## The starting design

The target is a putative tail protein from a viral metagenome, and the binder is an 84-residue minibinder.

Target sequence: MKPGIYDFTIYQGAPFSKSIALKDADGNAVDLTGYNVRLQARESYGDSIKIIDWSSEGESPVLSIPTPGNGIINVSATPVITAGLDFEICLYDVEVYTEADADVLRILQGVVNLSKEVTI

Starting binder sequence: MTLYLLKVGKDGDYYLAIDEDGEIFTAYGYYDDDDPYLQIYKSKDEEYPYIVEYYDNNGNKKIKKAKSLKEAIKILIEILEELQ

This is the structural model for those sequences.
Amino acid sequence: MKPGIYDFTIYQGAPFSKSIALKDADGNAVDLTGYNVRLQARESYGDSIKIIDWSSEGESPVLSIPTPGNGIINVSATPVITAGLDFEICLYDVEVYTEADADVLRILQGVVNLSKEVTI
Amino acid sequence: MTLYLLKVGKDGDYYLAIDEDGEIFTAYGYYDDDDPYLQIYKSKDEEYPYIVEYYDNNGNKKIKKAKSLKEAIKILIEILEELQ
Repeated sequence: MKPGIYDFTIYQGAPFSKSIALKDADGNAVDLTGYNVRLQARESYGDSIKIIDWSSEGESPVLSIPTPGNGIINVSATPVITAGLDFEICLYDVEVYTEADADVLRILQGVVNLSKEVTI
Repeated sequence: MTLYLLKVGKDGDYYLAIDEDGEIFTAYGYYDDDDPYLQIYKSKDEEYPYIVEYYDNNGNKKIKKAKSLKEAIKILIEILEELQ
């Protein structure tokens, strides 16, 4: 399975919000029951340093799967989170996974650009 | 705003990203930076309210019409497969 390709921009210090809807070839929602989701970004392929490391796990997650049966992933990064980012261009991917990585599917990849603040 | 990831390809072997911005749906990942876009947008035509707009390999603008968004997406996928 090849991931979708999508490039996007985060505006530093502004909220970032996106919904990702997974559909099959018939237009039916992909069931995400039992899945978590993660978004990781690095400055170069294979770099050990993660510039962005967001997931649906933890106390205040940036990603969520509110109704797994309808195949929707929400991304909601607060201004505090985006203000803390410092890069120009990163490579990113998005993966859905089950417990202990028993099943891992990369659904999306591309480039993320950061539009830095001029006003401090 | 919603990014759609559709399972496509010969055996459902890849995702196609389609970004919805208002009433415009833009497909990603099929063209280099110099190619125009492949989009779906709404029209005022009651019989064919969706228009699929693309540029062929010769740079000629082409239009196909659809009765629903689902049909327009299927047409878009067929065009992408033909342009490969």

Every structure and binding effect here is computed, not measured.

The binder's first strand pairs with a target strand through backbone hydrogen bonds to target Ser19, Ala21 and Lys23. Binder Leu3 rests against target Tyr6 and Leu108, and binder Leu5 against target Ile20, Leu22, Ile107 and Leu108. The second strand bonds to the backbone of target Lys2, while binder Asp19 forms a salt bridge with target Lys18. Below, residues belong to the binder unless marked as the target's.

## Design 1: T2E, L6A, G12E

In the first strand, Thr2 grazes target Ser19 and Ala21, and Leu6 leans on target Lys23. Gly12, in the second, brushes target Met1. Modeled together, the changes appear to impair binding and are dropped. No reliable pose emerges; shortening Leu6 may cost packing, but its effect is not isolated.

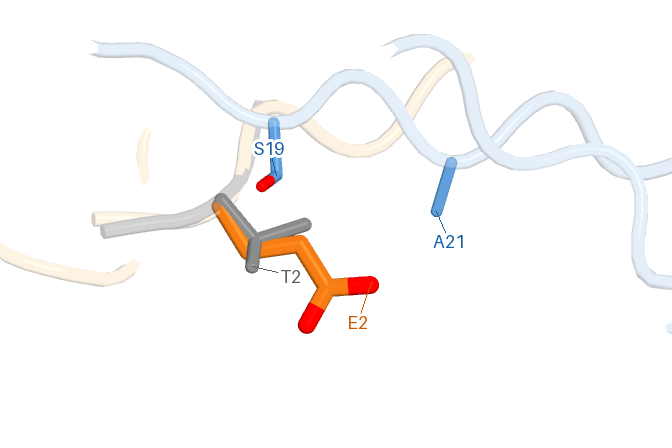
T2E near target Ser19 and Ala21, with the old side chain gray, the new one orange and target residues blue. Each close-up shows one of several predicted models, with close polar atoms joined by dashes; the text follows the consensus of the predictions, so the two can differ.

## Design 2: D13Y, Y15W

Both second-strand residues bond to the backbone of target Lys2, and Tyr15 also contacts target Met1, Leu105 and Ile107. Against the start, predicted binding is stronger, and both changes are kept. Tyr13 adds packing against target Met1 and Lys2, while Trp15 meets target Met1, Pro3, Leu22 and Ile107. The larger aromatic surfaces probably cover this nonpolar patch more fully.

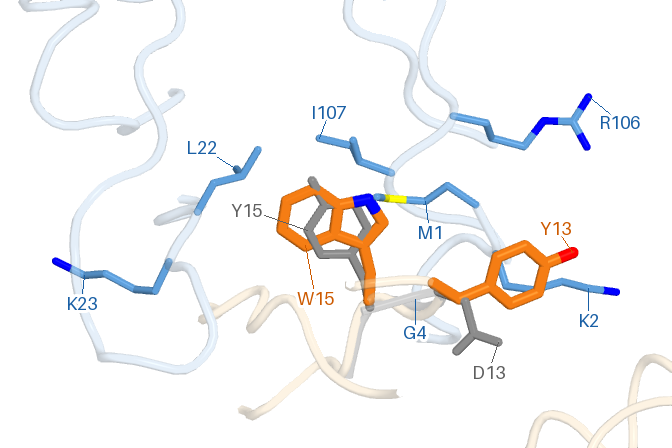
Y15W and D13Y with target Met1, Lys2, Leu22 and Ile107.

## Design 3: Y28L, D35Y

Third-strand Tyr28 touches target Ile5 and hydrogen-bonds to the backbone of target Pro3. Loop residue Asp35 pairs with target Lys2. After these changes, the binder is expected to bind as before, so neither is kept. Leu28 still touches target Ile5, Tyr35 picks up the bond to target Pro3, and Asp34 now supplies a salt bridge to target Lys2. Gains and losses seem to cancel.

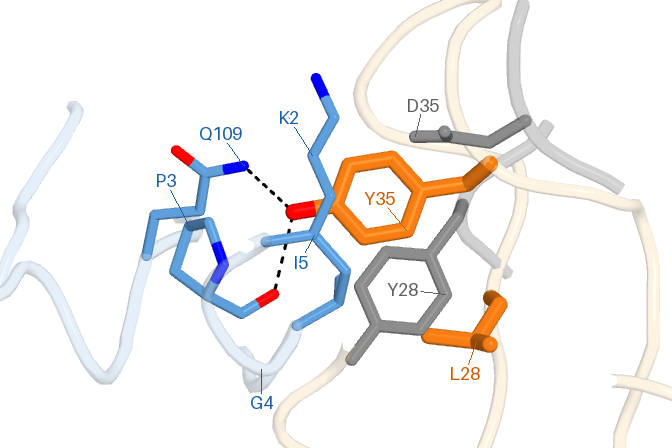
D35Y and Y28L with target Lys2, Pro3, Ile5 and Gln109.

## Design 4: W15L, A27E, K74E

Trp15 covers the nonpolar patch, third-strand Ala27 grazes target Ile5, and Lys74, on the helix, has no lasting target contact. For this combination, predicted binding is far lower, and it is discarded. The model finds no dependable pose. Losing the broad tryptophan ring is a plausible cause.

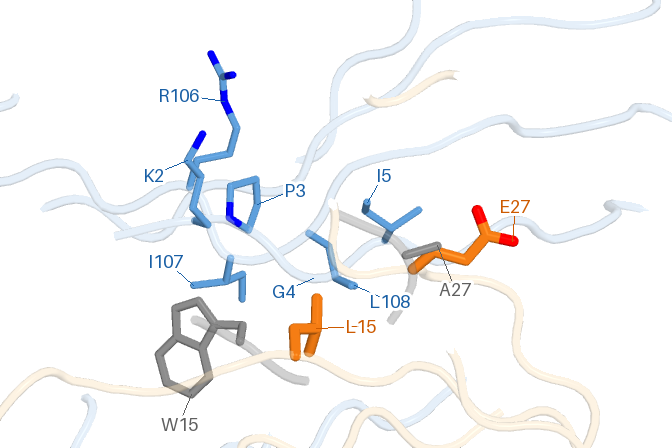
W15L and A27E laid onto the earlier pose, near target Pro3, Ile5 and Ile107.

## Design 5: L3F, K7R

Leu3 sits against target Tyr6 and Leu108. Further along the strand, Lys7 touches target Met1 and Asp24 and pairs with the target backbone. The mutant's predicted binding is greatly diminished, so design 2 stands. Its placement is uncertain; phenylalanine may be too bulky to let the strands pair.

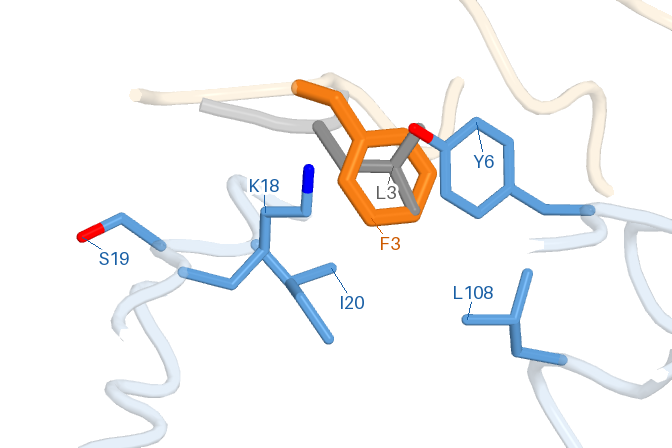
L3F with target Tyr6, Lys18, Ile20 and Leu108.

## Design 6: W15Y, Y31H

Trp15, on the nonpolar patch, reverts to tyrosine, and Tyr31, a loop residue against target Ile5 and Gln109, becomes histidine. In the model, this pair appears to impair binding and is not kept. Tyr15 reaches the same partners, but His31 loses target Gln109. The pose also shifts, with Met1 replacing Leu3 against target Tyr6. Both smaller rings may bury less surface.

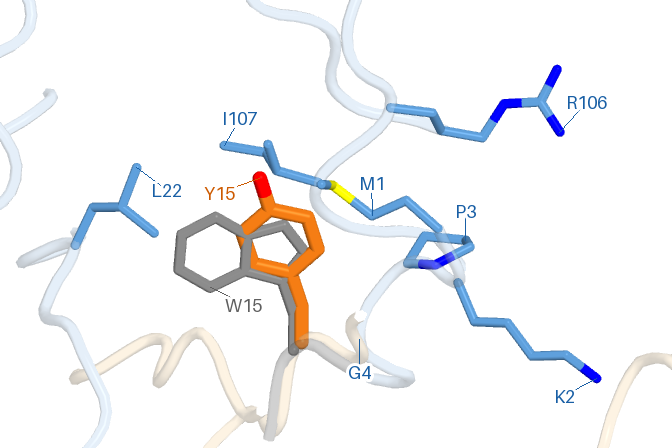
W15Y with target Met1, Pro3, Leu22 and Ile107.

## Design 7: L3V, L6Y

Leu3 contacts target Tyr6 and Leu108, and Leu6 contacts target Lys23. Versus the best design so far, predicted binding is weaker, and the pair is dropped. Tyr6 retains the contact with target Lys23, while Val3 touches target Tyr6 and Lys18 but misses target Leu108. Valine is probably too short to reach it.

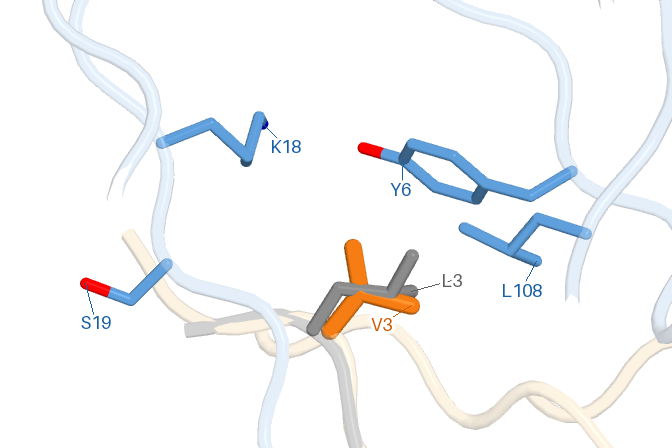
L3V with target Tyr6, Lys18 and Leu108.

## Design 8: L3F, Y13K, F25W

Leu3 lies against target Tyr6 and Leu108, Tyr13 covers target Met1 and Lys2, and third-strand Phe25 skims target Ile5. After these changes, the binder is predicted to bind much more loosely, and none is kept. No pose is convincing. L3F is again a suspect, although Lys13 also brings positive charge toward target Lys2.

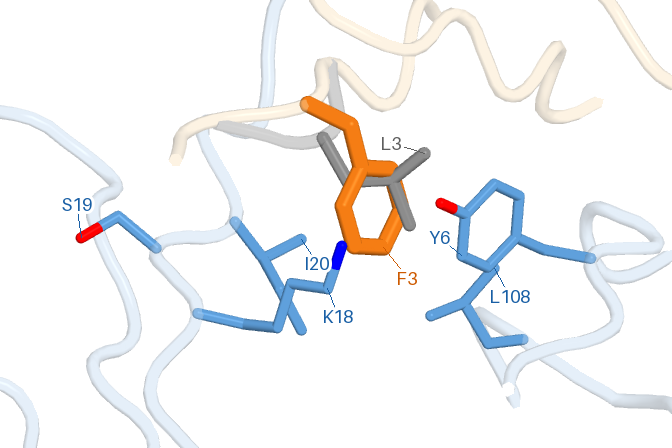
L3F beside target Tyr6, Ser19, Ile20 and Leu108.

## Design 9: M1T, D35I

Met1 bonds to the backbone of target Ser19, and Asp35 forms a salt bridge with target Lys2. For this pair, computed binding is lower, so design 2 remains the base. Thr1 adds a hydrogen bond to target Lys18, but Ile35 makes no lasting contact, and Asp32 also loses its bridge to target Lys2. The lost charge pairing probably outweighs the gains.

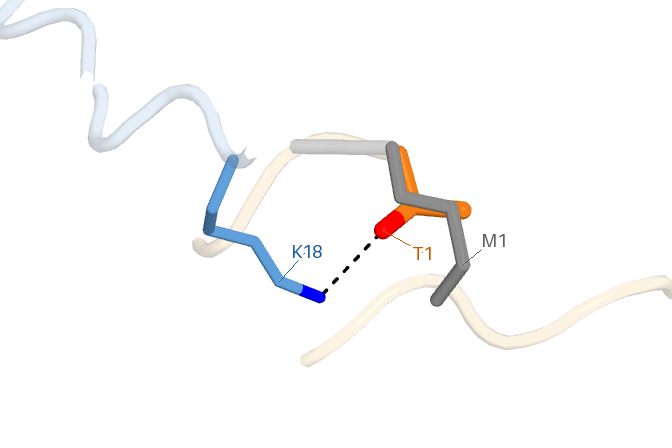
M1T beside target Lys18.

## Design 10: Y14F, G22D, N57K

Second-strand Tyr14 rests on target Lys2, while loop residues Gly22 and Asn57 make no persistent contact. The mutant's predicted binding is enhanced, and all three changes carry forward. Phe14 keeps the packing, Asp22 hydrogen-bonds to target Tyr6, and Lys57 stays off the interface.

The first strand seems to slide: Met1 now meets target Tyr6, Lys18 and Ile20, while Leu3 leaves target Tyr6 and Ser19. The new hydrogen bond may help. Sliding alone is an unlikely explanation, since design 6 moves similarly.

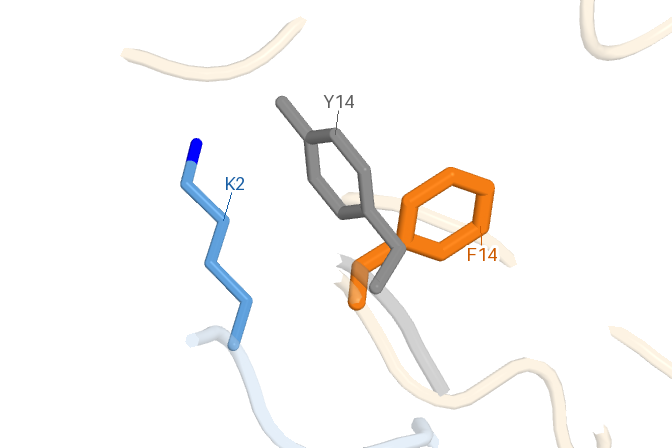
Y14F beside target Lys2.

## Design 11: A27E, Y41K

Ala27 only grazes target Ile5, and fourth-strand Tyr41 has no regular target partner. The modeled pair appears to enhance binding and is kept. Glu27 packs against target Ile5, while Lys41 makes no lasting contact. The longer side chain may help, but its charge lies near the similarly charged target Asp7, which loses a hydrogen bond from Tyr31. The contacts explain the gain only partly.

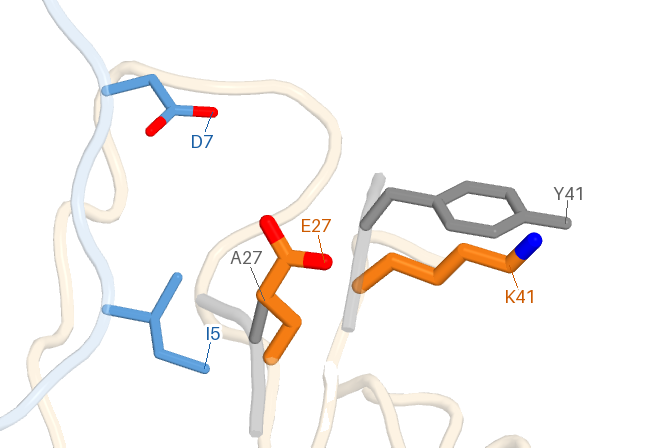
A27E and Y41K, with target Ile5 and Asp7.

## Design 12: T26A, K74E

Neither third-strand Thr26 nor helical Lys74 holds a contact with the target. Compared with the best design so far, predicted binding is stronger, and both changes stay. The new residues also lie off the interface, so contacts do not explain this. With A27E and K74E now both accepted, W15L looks the likeliest cause of the loss in design 4.

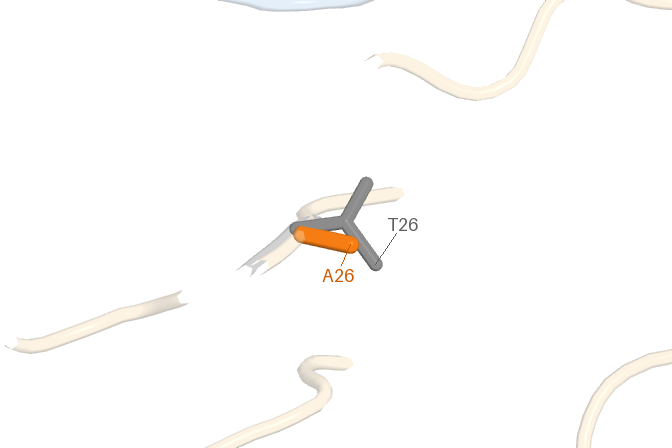
T26A, with no target residue close enough to draw.

## Design 13: W15R, D19E

Trp15 covers the nonpolar patch, while loop residue Asp19 hydrogen-bonds to target Tyr6 and pairs with target Lys18. After these changes, the binder is expected to bind far more loosely, so design 12 stands. No trustworthy pose results. Arginine would put charge on a greasy surface, and the longer glutamate may misalign the polar contacts.

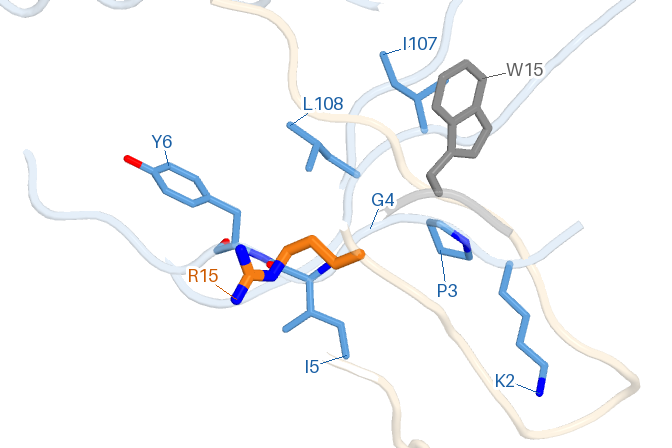
W15R laid onto the earlier pose, near target Pro3, Ile107 and Leu108.

## Design 14: A17E, E27L

Second-strand Ala17 sits against target Gly4, and Glu27 against target Ile5. For this pair, predicted binding is much lower, and it is discarded. The binder cannot be placed reliably. Alanine against glycine suggests a close backbone approach, probably leaving little room for a charged glutamate.

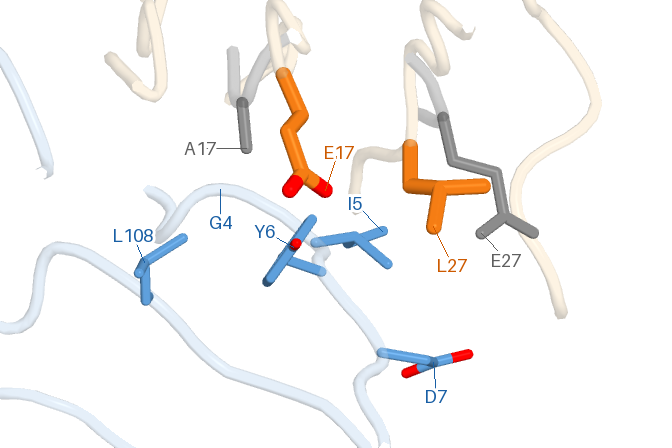
A17E and E27L laid onto the earlier pose, near target Gly4, Ile5 and Asp7.

## Design 15: Y13E, D22S

Tyr13 lies against target Met1, and Asp22 by now only brushes target Tyr6. The mutant's computed binding is sharply diminished, and neither change is kept. Glu13 retains the backbone bond to target Lys2 but loses target Met1, Ser22 has no stable partner, and the first strand slips back toward its starting alignment. Lost aromatic packing plausibly contributes.

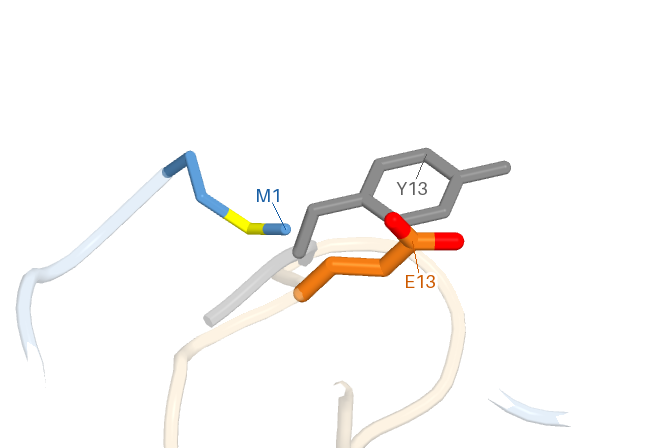
Y13E beside target Met1.

## Design 16: Y4K, Y31D

First-strand Tyr4 rests on target Lys23, and Tyr31 on target Ile5, Gln109 and Gly110. As modeled, these changes appear to impair binding severely and are dropped. The pose is unresolved. Each removes a ring and may add repulsion: Lys4 near target Lys23, and Asp31 near target Asp7.

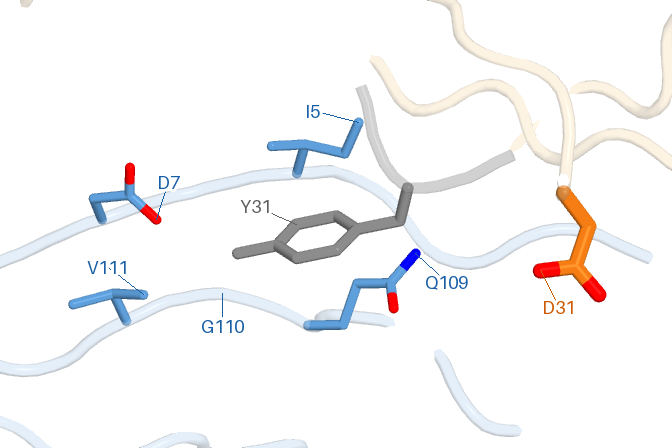
Y31D laid onto the earlier pose, near target Ile5, Asp7, Gln109 and Gly110.

## Design 17: L3W, Y31T, D32Y

Leu3 now nestles among target Ile20, Leu22, Ile107 and Leu108. Tyr31 covers target Ile5, Gln109 and Gly110, and neighboring Asp32 grazes target Lys2. Against the best design so far, predicted binding is far weaker, and the set is discarded. With no dependable pose, the cause is uncertain: tryptophan may overfill the leucine's site, while threonine offers less surface than tyrosine.

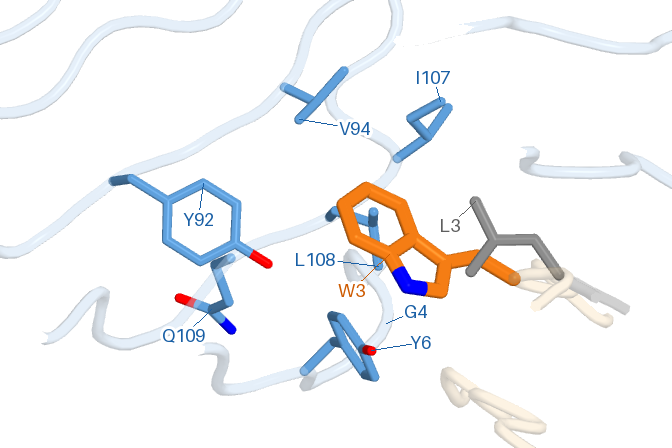
L3W laid onto the earlier pose, near target Tyr6, Ile107 and Leu108.

## Design 18: D19N, E27L

Asp19 bonds to target Tyr6 and Lys18, and Glu27 touches target Ile5 near target Asp7. After these changes, the binder is predicted to bind more loosely, and neither is kept. Asn19 still touches target Tyr6 but loses the hydrogen bond and salt bridge. Leu27 stays against target Ile5, while the packing of Ala17 and Tyr31 suffers. Relieving the repulsion apparently cannot offset these losses. Because a pose survives with E27L here, A17E is the stronger suspect in design 14.

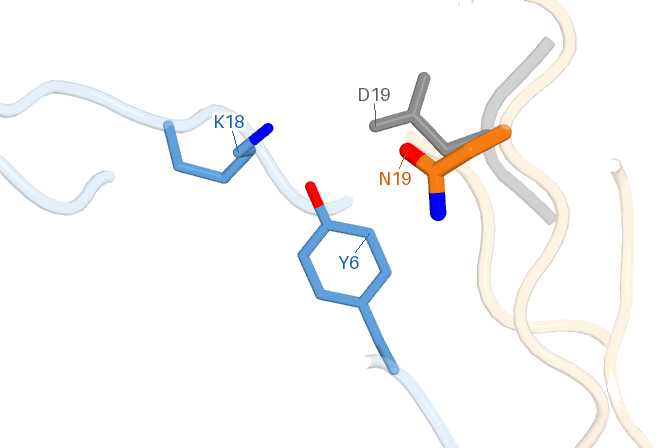
D19N with target Tyr6 and Lys18.

## The final design

Design 12 is the best overall, with a confidently modeled interface and predicted binding far better than the start. It carries D13Y, Y14F, Y15W, G22D, T26A, A27E, Y41K, N57K and K74E.

Final binder sequence: MTLYLLKVGKDGYFWLAIDEDDEIFAEYGYYDDDDPYLQIKKSKDEEYPYIVEYYDKNGNKKIKKAKSLKEAIEILIEILEELQ

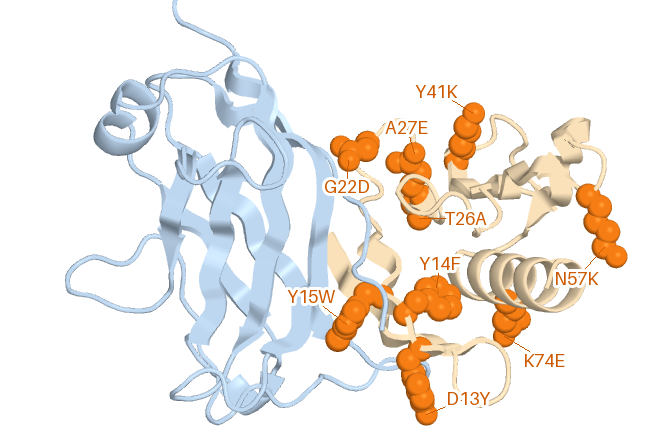
The whole final complex, with the target pale blue, the binder pale orange and side chains that differ from the start as orange spheres.

## What this target wants

The predictions favor a binder that pairs its first strand with the target backbone from Ser19 to Ala25 and backs that pairing with nonpolar side chains. Met1 lies against target Tyr6, Ile20 and Leu108, and Leu3 fills the adjoining hydrophobic site. Leucine seems the best size there, since designs with valine, phenylalanine or tryptophan all fare worse.

On the second strand, they favor aromatics over the target's N-terminus: Tyr13 on target Met1, and Trp15 spanning target Met1, Pro3, Leu22 and Ile107. A small residue suits position 17, opposite target Gly4. Around this core, they favor Tyr4 on target Lys23, Glu27 and Tyr31 on target Ile5, and acidic residues at 19 and 35 facing target Lys18 and Lys2, respectively.

The predictions argue against charge at 15 or 17, losing the rings at 13 or 31, and neutralizing Asp19. Because the changes always come in groups, each single-position preference remains an inference.